A binder for this site has to cover exposed nonpolar side chains while accommodating the charges that lie among them. The target, tail tube protein from a Planctomycetota bacterium, presents a helix bearing valine and isoleucine close to acidic and basic residues, with aromatic rings on a neighboring strand and loop.

Target sequence: MAINANGKFQNVKASLEKYIGDNLVITEGLTMDFEGKPFEGTGMAEWIEERILGSGSRDFHRQVSSSATGQTTQIILNMNIFVNPDKTTKTNRHYEIRDIVADYFKIGTQIALYDFSNNDWATSLQEMEVREIITDRPIPDLDFLMYSFTVGIAWLESW

Starting sequence of the 81-residue minibinder: GLVSEKEFRKIFLEWLNEMIKKGKLKERDPKHLKDFLKFLSEKSGIDYESELDKAEDPNSEFYEHYQIFKKDMDFFFERFH

Predicted complex (target, then binder):
């Protein structure tokens, strides 16, 4: 039996990156280094590195109905903020960017899961949910002002 | 004046998502700018269609809006198409 669309991690990744693109890039004007695409940071004042660090079931709940079984699955989304101190007068810019990111990833936030195989970005399969903040801290670095923000995002996978 | 950068980005995202739903962003089209400026004019009540002549003037308020439009259209076509 083929994996359902809500079990395809390509849809999960694309949906998370659509959410990030709409909110952090288009709405907020931030620069993203998305996983899997070449990124050149030379000359950039600031950017956010997005990485998916893994997945795993948090809970298993068998029966949703007589014809379906499922599990709650979680993905770990890591966002690392980089600010070049030579291109800003602010010593706290990485915290400002962290605050913008945190507003879009509060616990309980719902993120639409789409089936991108048909470029159907209009109708969600379900809502994924931010369940926890795993990392929320500045990172010491010699070259950049850095801040790491990591969330666990869950959805119902069914067969 | 023109709308704030924040309002510009909000209206652009609304337009972008409507165009995606209508299947009108399959490929780059030079008419996208004029279509967006018409939409933006309707949403803001400000005549943006007359601002096209200022797109290449770095001192104009519209220059900054046009840079945002170009950057975000490039982002969309490079990332999601």
């Amino acid at each position: 039996m083929a994996i359902n669309a809500n079990g395809k991690f390509q849809n999960v990744k694309a949906s998370l990156e659509k959410y990030i693109g709409d909110n952090l890039v288009i709405t907020e004007g931030l620069t993203m280094d998305f996983e899997g695409k070449p990124f050149e940071g030379t000359g950039m004042a600031e950017w956010i590195e997005e990485r998916i660090l893994g997945s795993g079931s948090r809970d298993f709940h068998r029966q949703v109905s007589s014809s379906a079984t499922g599990q709650t699955t979680q993905i770990i989304l890591n966002m690392n903020i980089f600010v070049n101190p030579d291109k800003t007068t602010k010593t706290n810019r990485h915290y400002e960017i962290r605050d913008i990111v945190a507003d879009y990833f509060k616990i309980g936030t719902q993120i639409a899961l789409y089936d991108f195989s048909n470029n159907d970005w209009a109708t969600s399969l379900q809502e994924m949910e931010v369940r926890e903040i795993i990392t929320d801290r500045p990172i010491p670095d010699l070259d950049f002002l850095m801040y790491s923000f990591t969330v666990g995002i869950a959805w119902l996978e069914s067969w | 004046g023109l709308v704030s950068e924040k309002e510009f980005r909000k209206i652009f995202l609304e337009w972008l998502n409507e165009m995606i739903k209508k299947g009108k962003l399959k490929e780059r089209d030079p008419k996208h700018l004029k279509d967006f400026l018409k939409f933006l004019s309707e949403k803001s009540g400000i005549d943006y269609e007359s601002e096209l002549d200022k797109a290449e003037d770095p001192n104009s308020e519209f220059y900054e809006h046009y840079q945002i439009f170009k950057k975000d259209m490039d982002f969309f076509f490079e990332r999601f198409h």

All structures and effects described here are predicted by a model, and none has been checked by experiment.

At the start, binder helix 1 places R9, F12 and L13 against target I26, and I20 against target W121. From helix 4, F75 covers target G21, V25 and F34, while F80 lies against target E17, K18 and W121. Each design is compared with the parent sequence, meaning the best one so far. Residues belong to the binder unless marked as the target's.

## Design 1

L13->V with F75->P is expected to reduce affinity sharply. In the parent sequence, L13 rests on target D22 and I26, and F75 covers the patch around target V25. The model cannot place the variant reliably. Valine has less reach than leucine, and proline both removes the aromatic ring and tends to disrupt a helix, so either could be responsible.

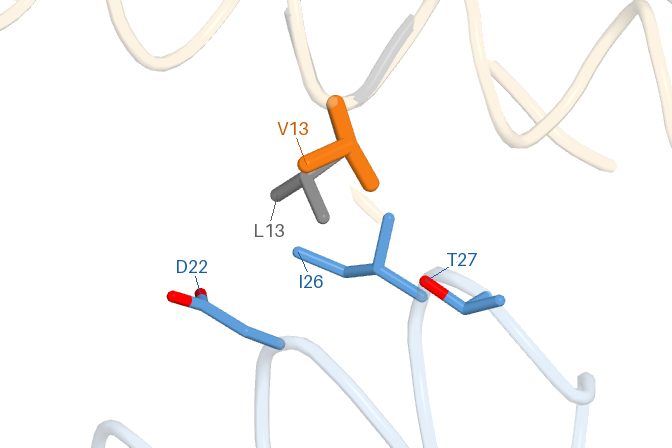
L13->V overlaid on the parent pose near target D22, I26 and T27, with the old side chain gray, the new one orange and target residues blue. Throughout, dashed lines are the polar contacts of just the one model drawn; the text goes by what most predictions agree on, which may be fewer bonds.

## Design 2

With L13->I and E78->S, the design is much less likely to bind, by the model. No dependable pose emerges. Isoleucine keeps leucine's size but branches nearer the backbone, which may fit poorly against target D22 and I26. E78 makes a backbone hydrogen bond to target K37; serine could do so too, but is less favorable in a helix.

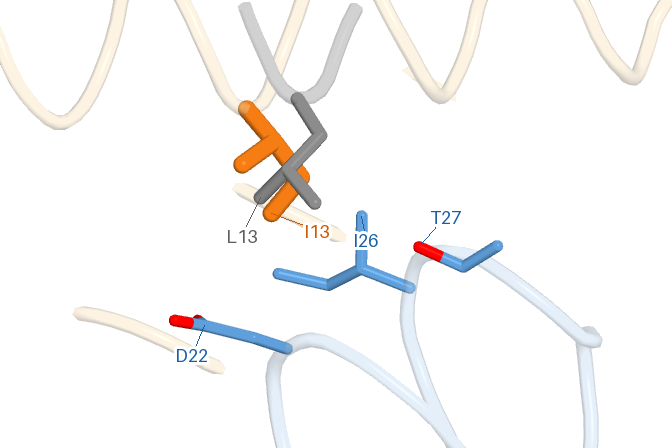
L13->I beside target D22, I26 and T27.

## Design 3

Combining R9->H and F80->Y is expected to reduce affinity greatly. R9 hydrogen-bonds to the backbone of target V25 and I26, a reach that histidine probably lacks. Tyrosine adds a hydroxyl where F80 meets target E17, K18 and W121. The variant's placement is uncertain, so neither explanation can be confirmed.

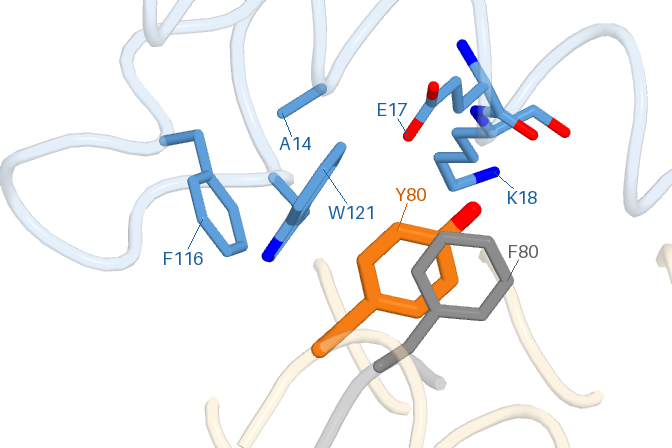
F80->Y among target A14, E17, K18, F116 and W121.

## Design 4

R9->A and E78->K make binding less likely, by the model. A9 still touches target I26 but gives up arginine's hydrogen bonds and its contact with target T27. K78 keeps the backbone bond to target K37. Elsewhere, K6 gains a salt bridge to target E28, F75 reaches target I26, and R79 is no longer near target K13. These gains apparently fail to offset the lost arginine contacts, or the new positive charge near target K37.

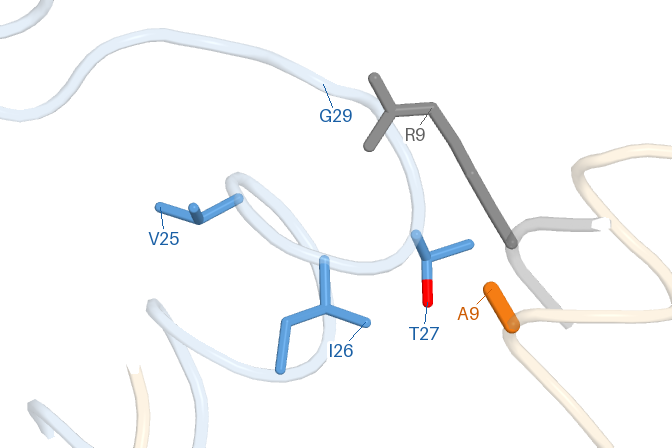
R9->A with target V25, I26, T27 and G29.

## Design 5

For L13->R with E78->A, a large drop in affinity is expected. The model settles on no clear binding arrangement. Arginine might in principle pair with target D22, but it also brings a charge to where leucine covers target I26. The share due to A78 is unknown.

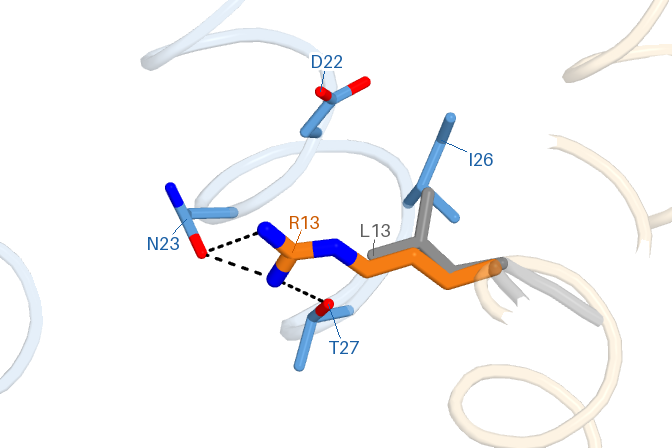
L13->R near target D22, N23, I26 and T27.

## Design 6

The pair R9->H and L13->Q leaves the design far less likely to bind, by the model. Both original residues contact target I26, and the new contacts cannot be assigned. Shortening one side chain and making the other polar plausibly loosens helix 1 from this part of the target.

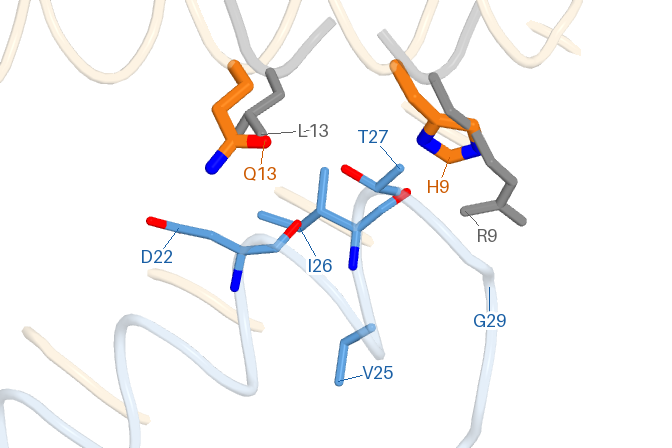
R9->H and L13->Q facing target D22, V25, I26, T27 and G29.

## Design 7

R9->L together with N17->Y is expected to reduce affinity strongly. The predicted complex is unreliable, but both changes affect hydrogen bonds. Leucine's side chain cannot donate to the target backbone as arginine's does, and tyrosine may be too bulky to reproduce the bond from N17 to target K18.

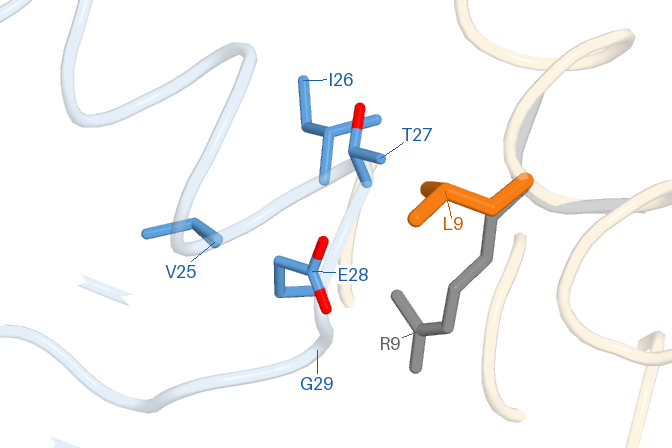
R9->L superimposed on the parent pose, with target V25, I26, T27, E28 and G29.

## Design 8

With K71->R and F76->L, binding is less likely, by the model. K71 only grazes target T31 and F76 has no consistent target contact, yet the variant lacks a well-defined pose. The contacts do not explain this result.

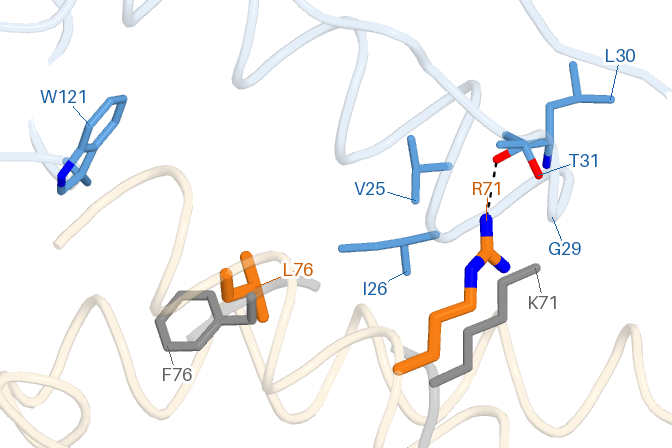
K71->R and F76->L with target V25, I26, G29, L30, T31 and W121.

## Design 9

L16->M and I20->L are expected to leave affinity about unchanged. M16 rests against target I26, which L16 only brushes, and L20 takes over the contact with target W121. These helix 1 positions seem to accept similar nonpolar side chains without benefit. Neither change is kept.

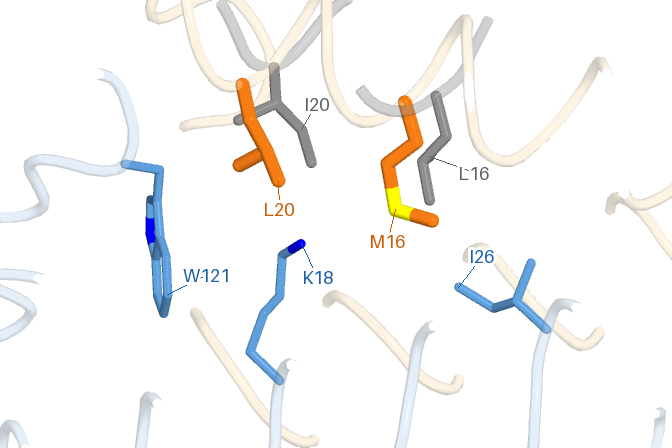
I20->L and L16->M near target K18, I26 and W121.

## Design 10

K71->E with F80->G is expected to reduce affinity. The binder's position becomes uncertain. Glycine removes the ring that lies against target E17, K18 and W121, a plausible cost, although the charge reversal at the peripheral position 71 may also contribute.

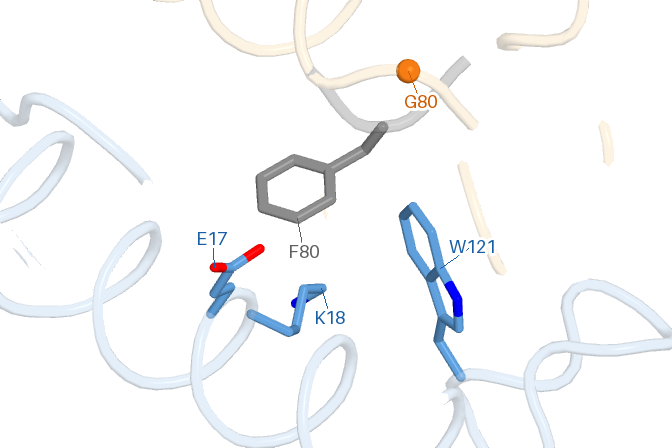
F80->G overlaid on the parent pose beside target E17, K18 and W121.

## Design 11

A design carrying N17->Y and F80->W is much less likely to bind, by the model. N17 and F80 both contact target K18, so enlarging both may crowd that lysine and sacrifice its hydrogen bond. There is no trustworthy pose against which to check this.

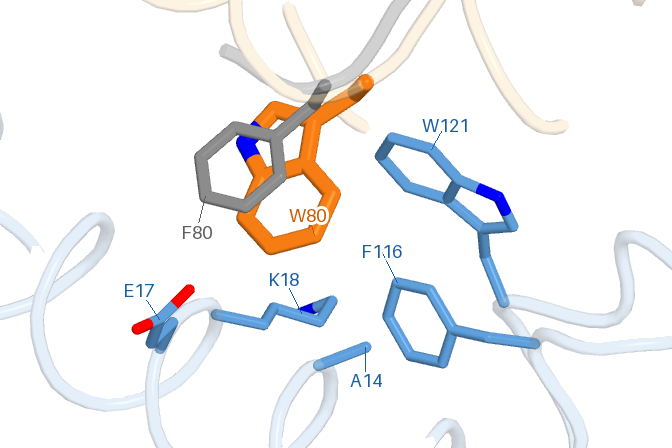
F80->W among target A14, E17, K18, F116 and W121.

## Design 12

D53->E with D72->N is expected to enhance affinity greatly. Position 53, in helix 3, makes no lasting target contact before or after. N72 lies against target I26 as D72 does, while F75 gains contact with target I26 and F80 with target G21.

A neutral amide should cost less than a carboxylate to bury beside isoleucine, which may let helix 4 settle closer. The two changes are not tested separately, however. Both enter the parent sequence.

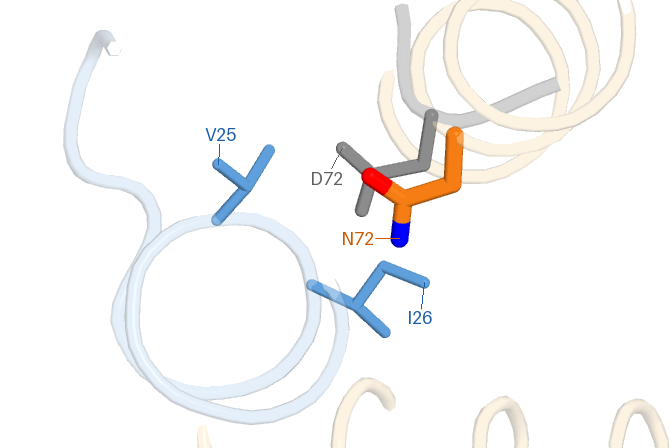
D72->N next to target V25 and I26.

## Design 13

After L13->M and E78->Q, the design is about as likely to bind as the parent sequence, by the model. Flexible, nonpolar methionine preserves the contacts with target D22 and I26, though R9 no longer rests against target I26. E78 only skims target K37 in this parent, and Q78 does the same. The changes are not retained.

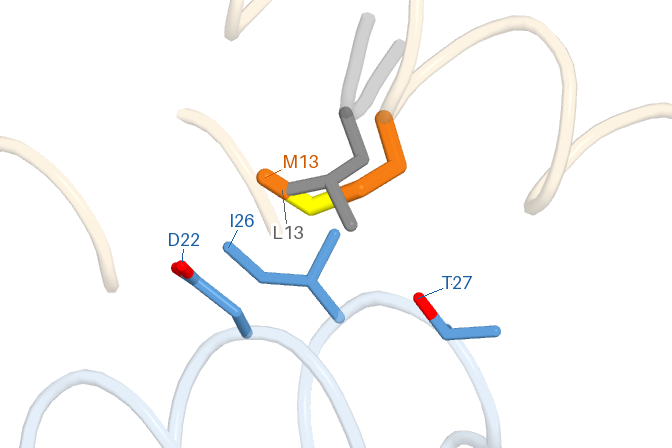
L13->M beside target D22, I26 and T27.

## Design 14

L13->Y and R79->W are expected to reduce affinity severely. No convincing complex is predicted. Tyrosine may be too large for leucine's place against target D22 and I26. Tryptophan cannot form R79's salt bridge with target E17 and adds bulk near target F34.

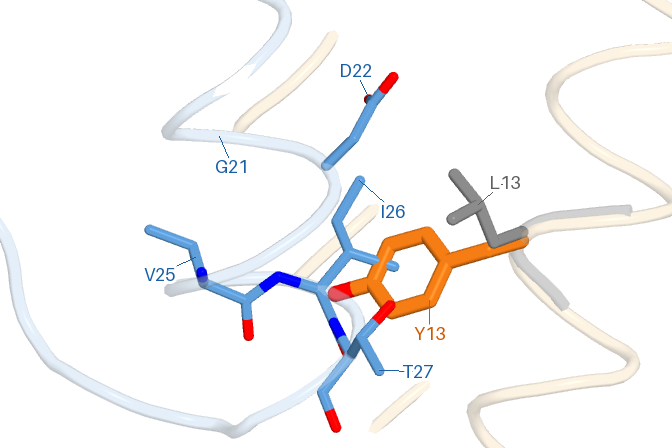
L13->Y superimposed on the parent pose, with target G21, D22, V25, I26 and T27.

## Design 15

E14->K and R79->N make the design more likely to bind, by the model. R79 pairs with target E17 but also sits near the positive charges of target K13 and K37. N79 gives up the salt bridge, keeps contact with target F34, and both touches and hydrogen-bonds to target K37.

A neutral polar group may suit this mixture of charges better. Position 14 has no persistent target contact in either form, but its charge reversal could act at a distance. Both changes are carried forward.

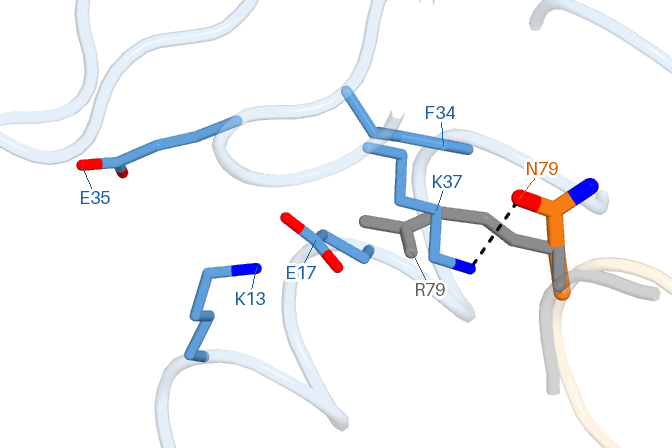
R79->N with target K13, E17, F34, E35 and K37.

## Design 16

With R9->D and F75->L, affinity is expected to fall steeply. The model finds no reliable placement. Aspartate cannot replace arginine as a donor to the backbone of target V25 and I26, and may be repelled by their carbonyl oxygens. Leucine offers less surface than F75, but this pair does not separate the two effects.

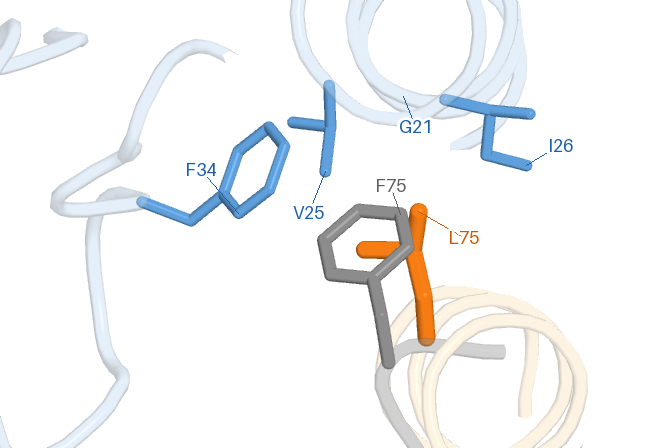
F75->L facing target G21, V25, I26 and F34.

## Design 17

F75->W plus E78->Q makes binding far less likely, by the model. W75 touches the same target residues as F75 (G21, V25, I26 and F34), and Q78 remains marginal at target K37. N79 loses contact with target F34. The larger ring may strain the fit, but the contacts hardly account for so large an effect.

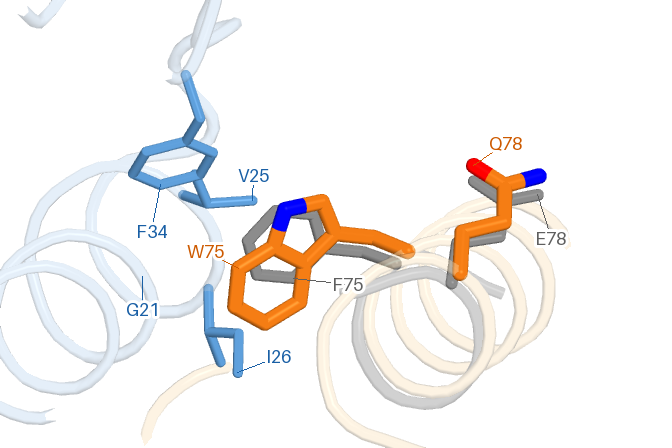
F75->W and E78->Q with target G21, V25, I26 and F34.

## Design 18

F75->L with F76->W is expected to enhance affinity. L75 still covers target G21, V25 and I26, although both it and N79 lose contact with target F34. W76 reaches target K18 and W121, where F76 has no stable contact, and N17 gains a hydrogen bond to target D22.

The larger indole can lie against both a lysine chain and another aromatic ring, which may outweigh the lost contacts. The result also suggests that R9->D is the main liability in design 16, though L75 may depend on having W76 beside it. Both changes are kept.

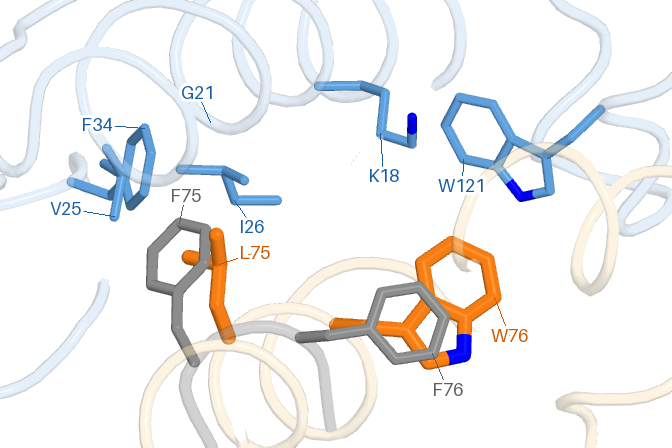
F75->L and F76->W near target K18, G21, V25, I26, F34 and W121.

## Design 19

L13->F and F80->W leave the design much less likely to bind, by the model. In the parent sequence, L13 meets target D22 and I26, while F80 lies against target E17, K18 and W121 and makes a backbone hydrogen bond to the last. The variant cannot be positioned with confidence. Either larger ring may overfill its site.

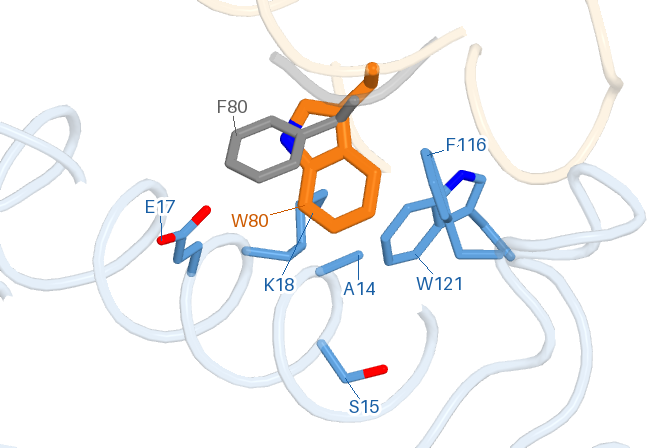
F80->W overlaid on the parent pose among target A14, S15, E17, K18, F116 and W121.

## Final sequence

Design 18 is the best overall, carrying E14->K, D53->E, D72->N, F75->L, F76->W and R79->N. By the model, it is far more likely to bind than the starting sequence, and its interface is predicted with confidence.

Sequence: GLVSEKEFRKIFLKWLNEMIKKGKLKERDPKHLKDFLKFLSEKSGIDYESELEKAEDPNSEFYEHYQIFKKNMDLWFENFH

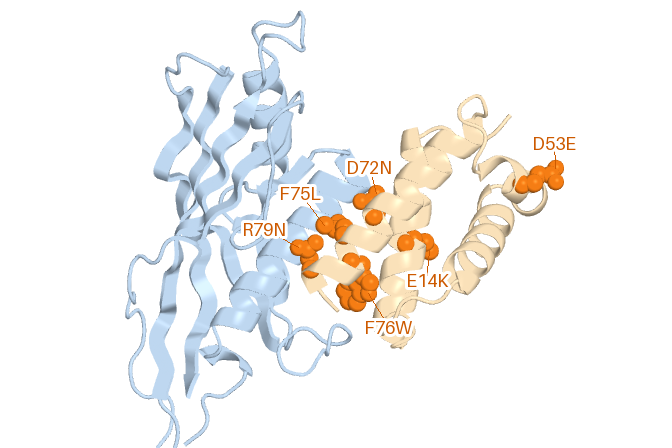
The final complex, with the target pale blue, the binder pale orange and side chains that differ from the start shown as orange spheres.

## What this target wants

The predictions favor two helices that enclose target I26, using R9, F12 and L13 from one and N72 and L75 from the other. Position 9 appears to need a long hydrogen-bond donor that reaches the target backbone, since every design replacing arginine fares worse. Position 13 suits leucine and tolerates methionine, whereas designs with beta-branched, polar or aromatic residues there do poorly. Position 75 accepts phenylalanine, or leucine alongside W76.

Around target K18 and W121, the favored arrangement is a medium nonpolar residue at 20, tryptophan at 76 and phenylalanine at 80, with N17 hydrogen-bonding to target K18 and D22. Neutral amides are favored over the original charges at 72, beside target I26, and at 79, near the target's lysines.

The predictions argue against proline or tryptophan at 75, tyrosine at 17, tryptophan at 79, and enlarging or removing the ring at 80. Because every design changes two residues together, each of these preferences is an inference from paired changes.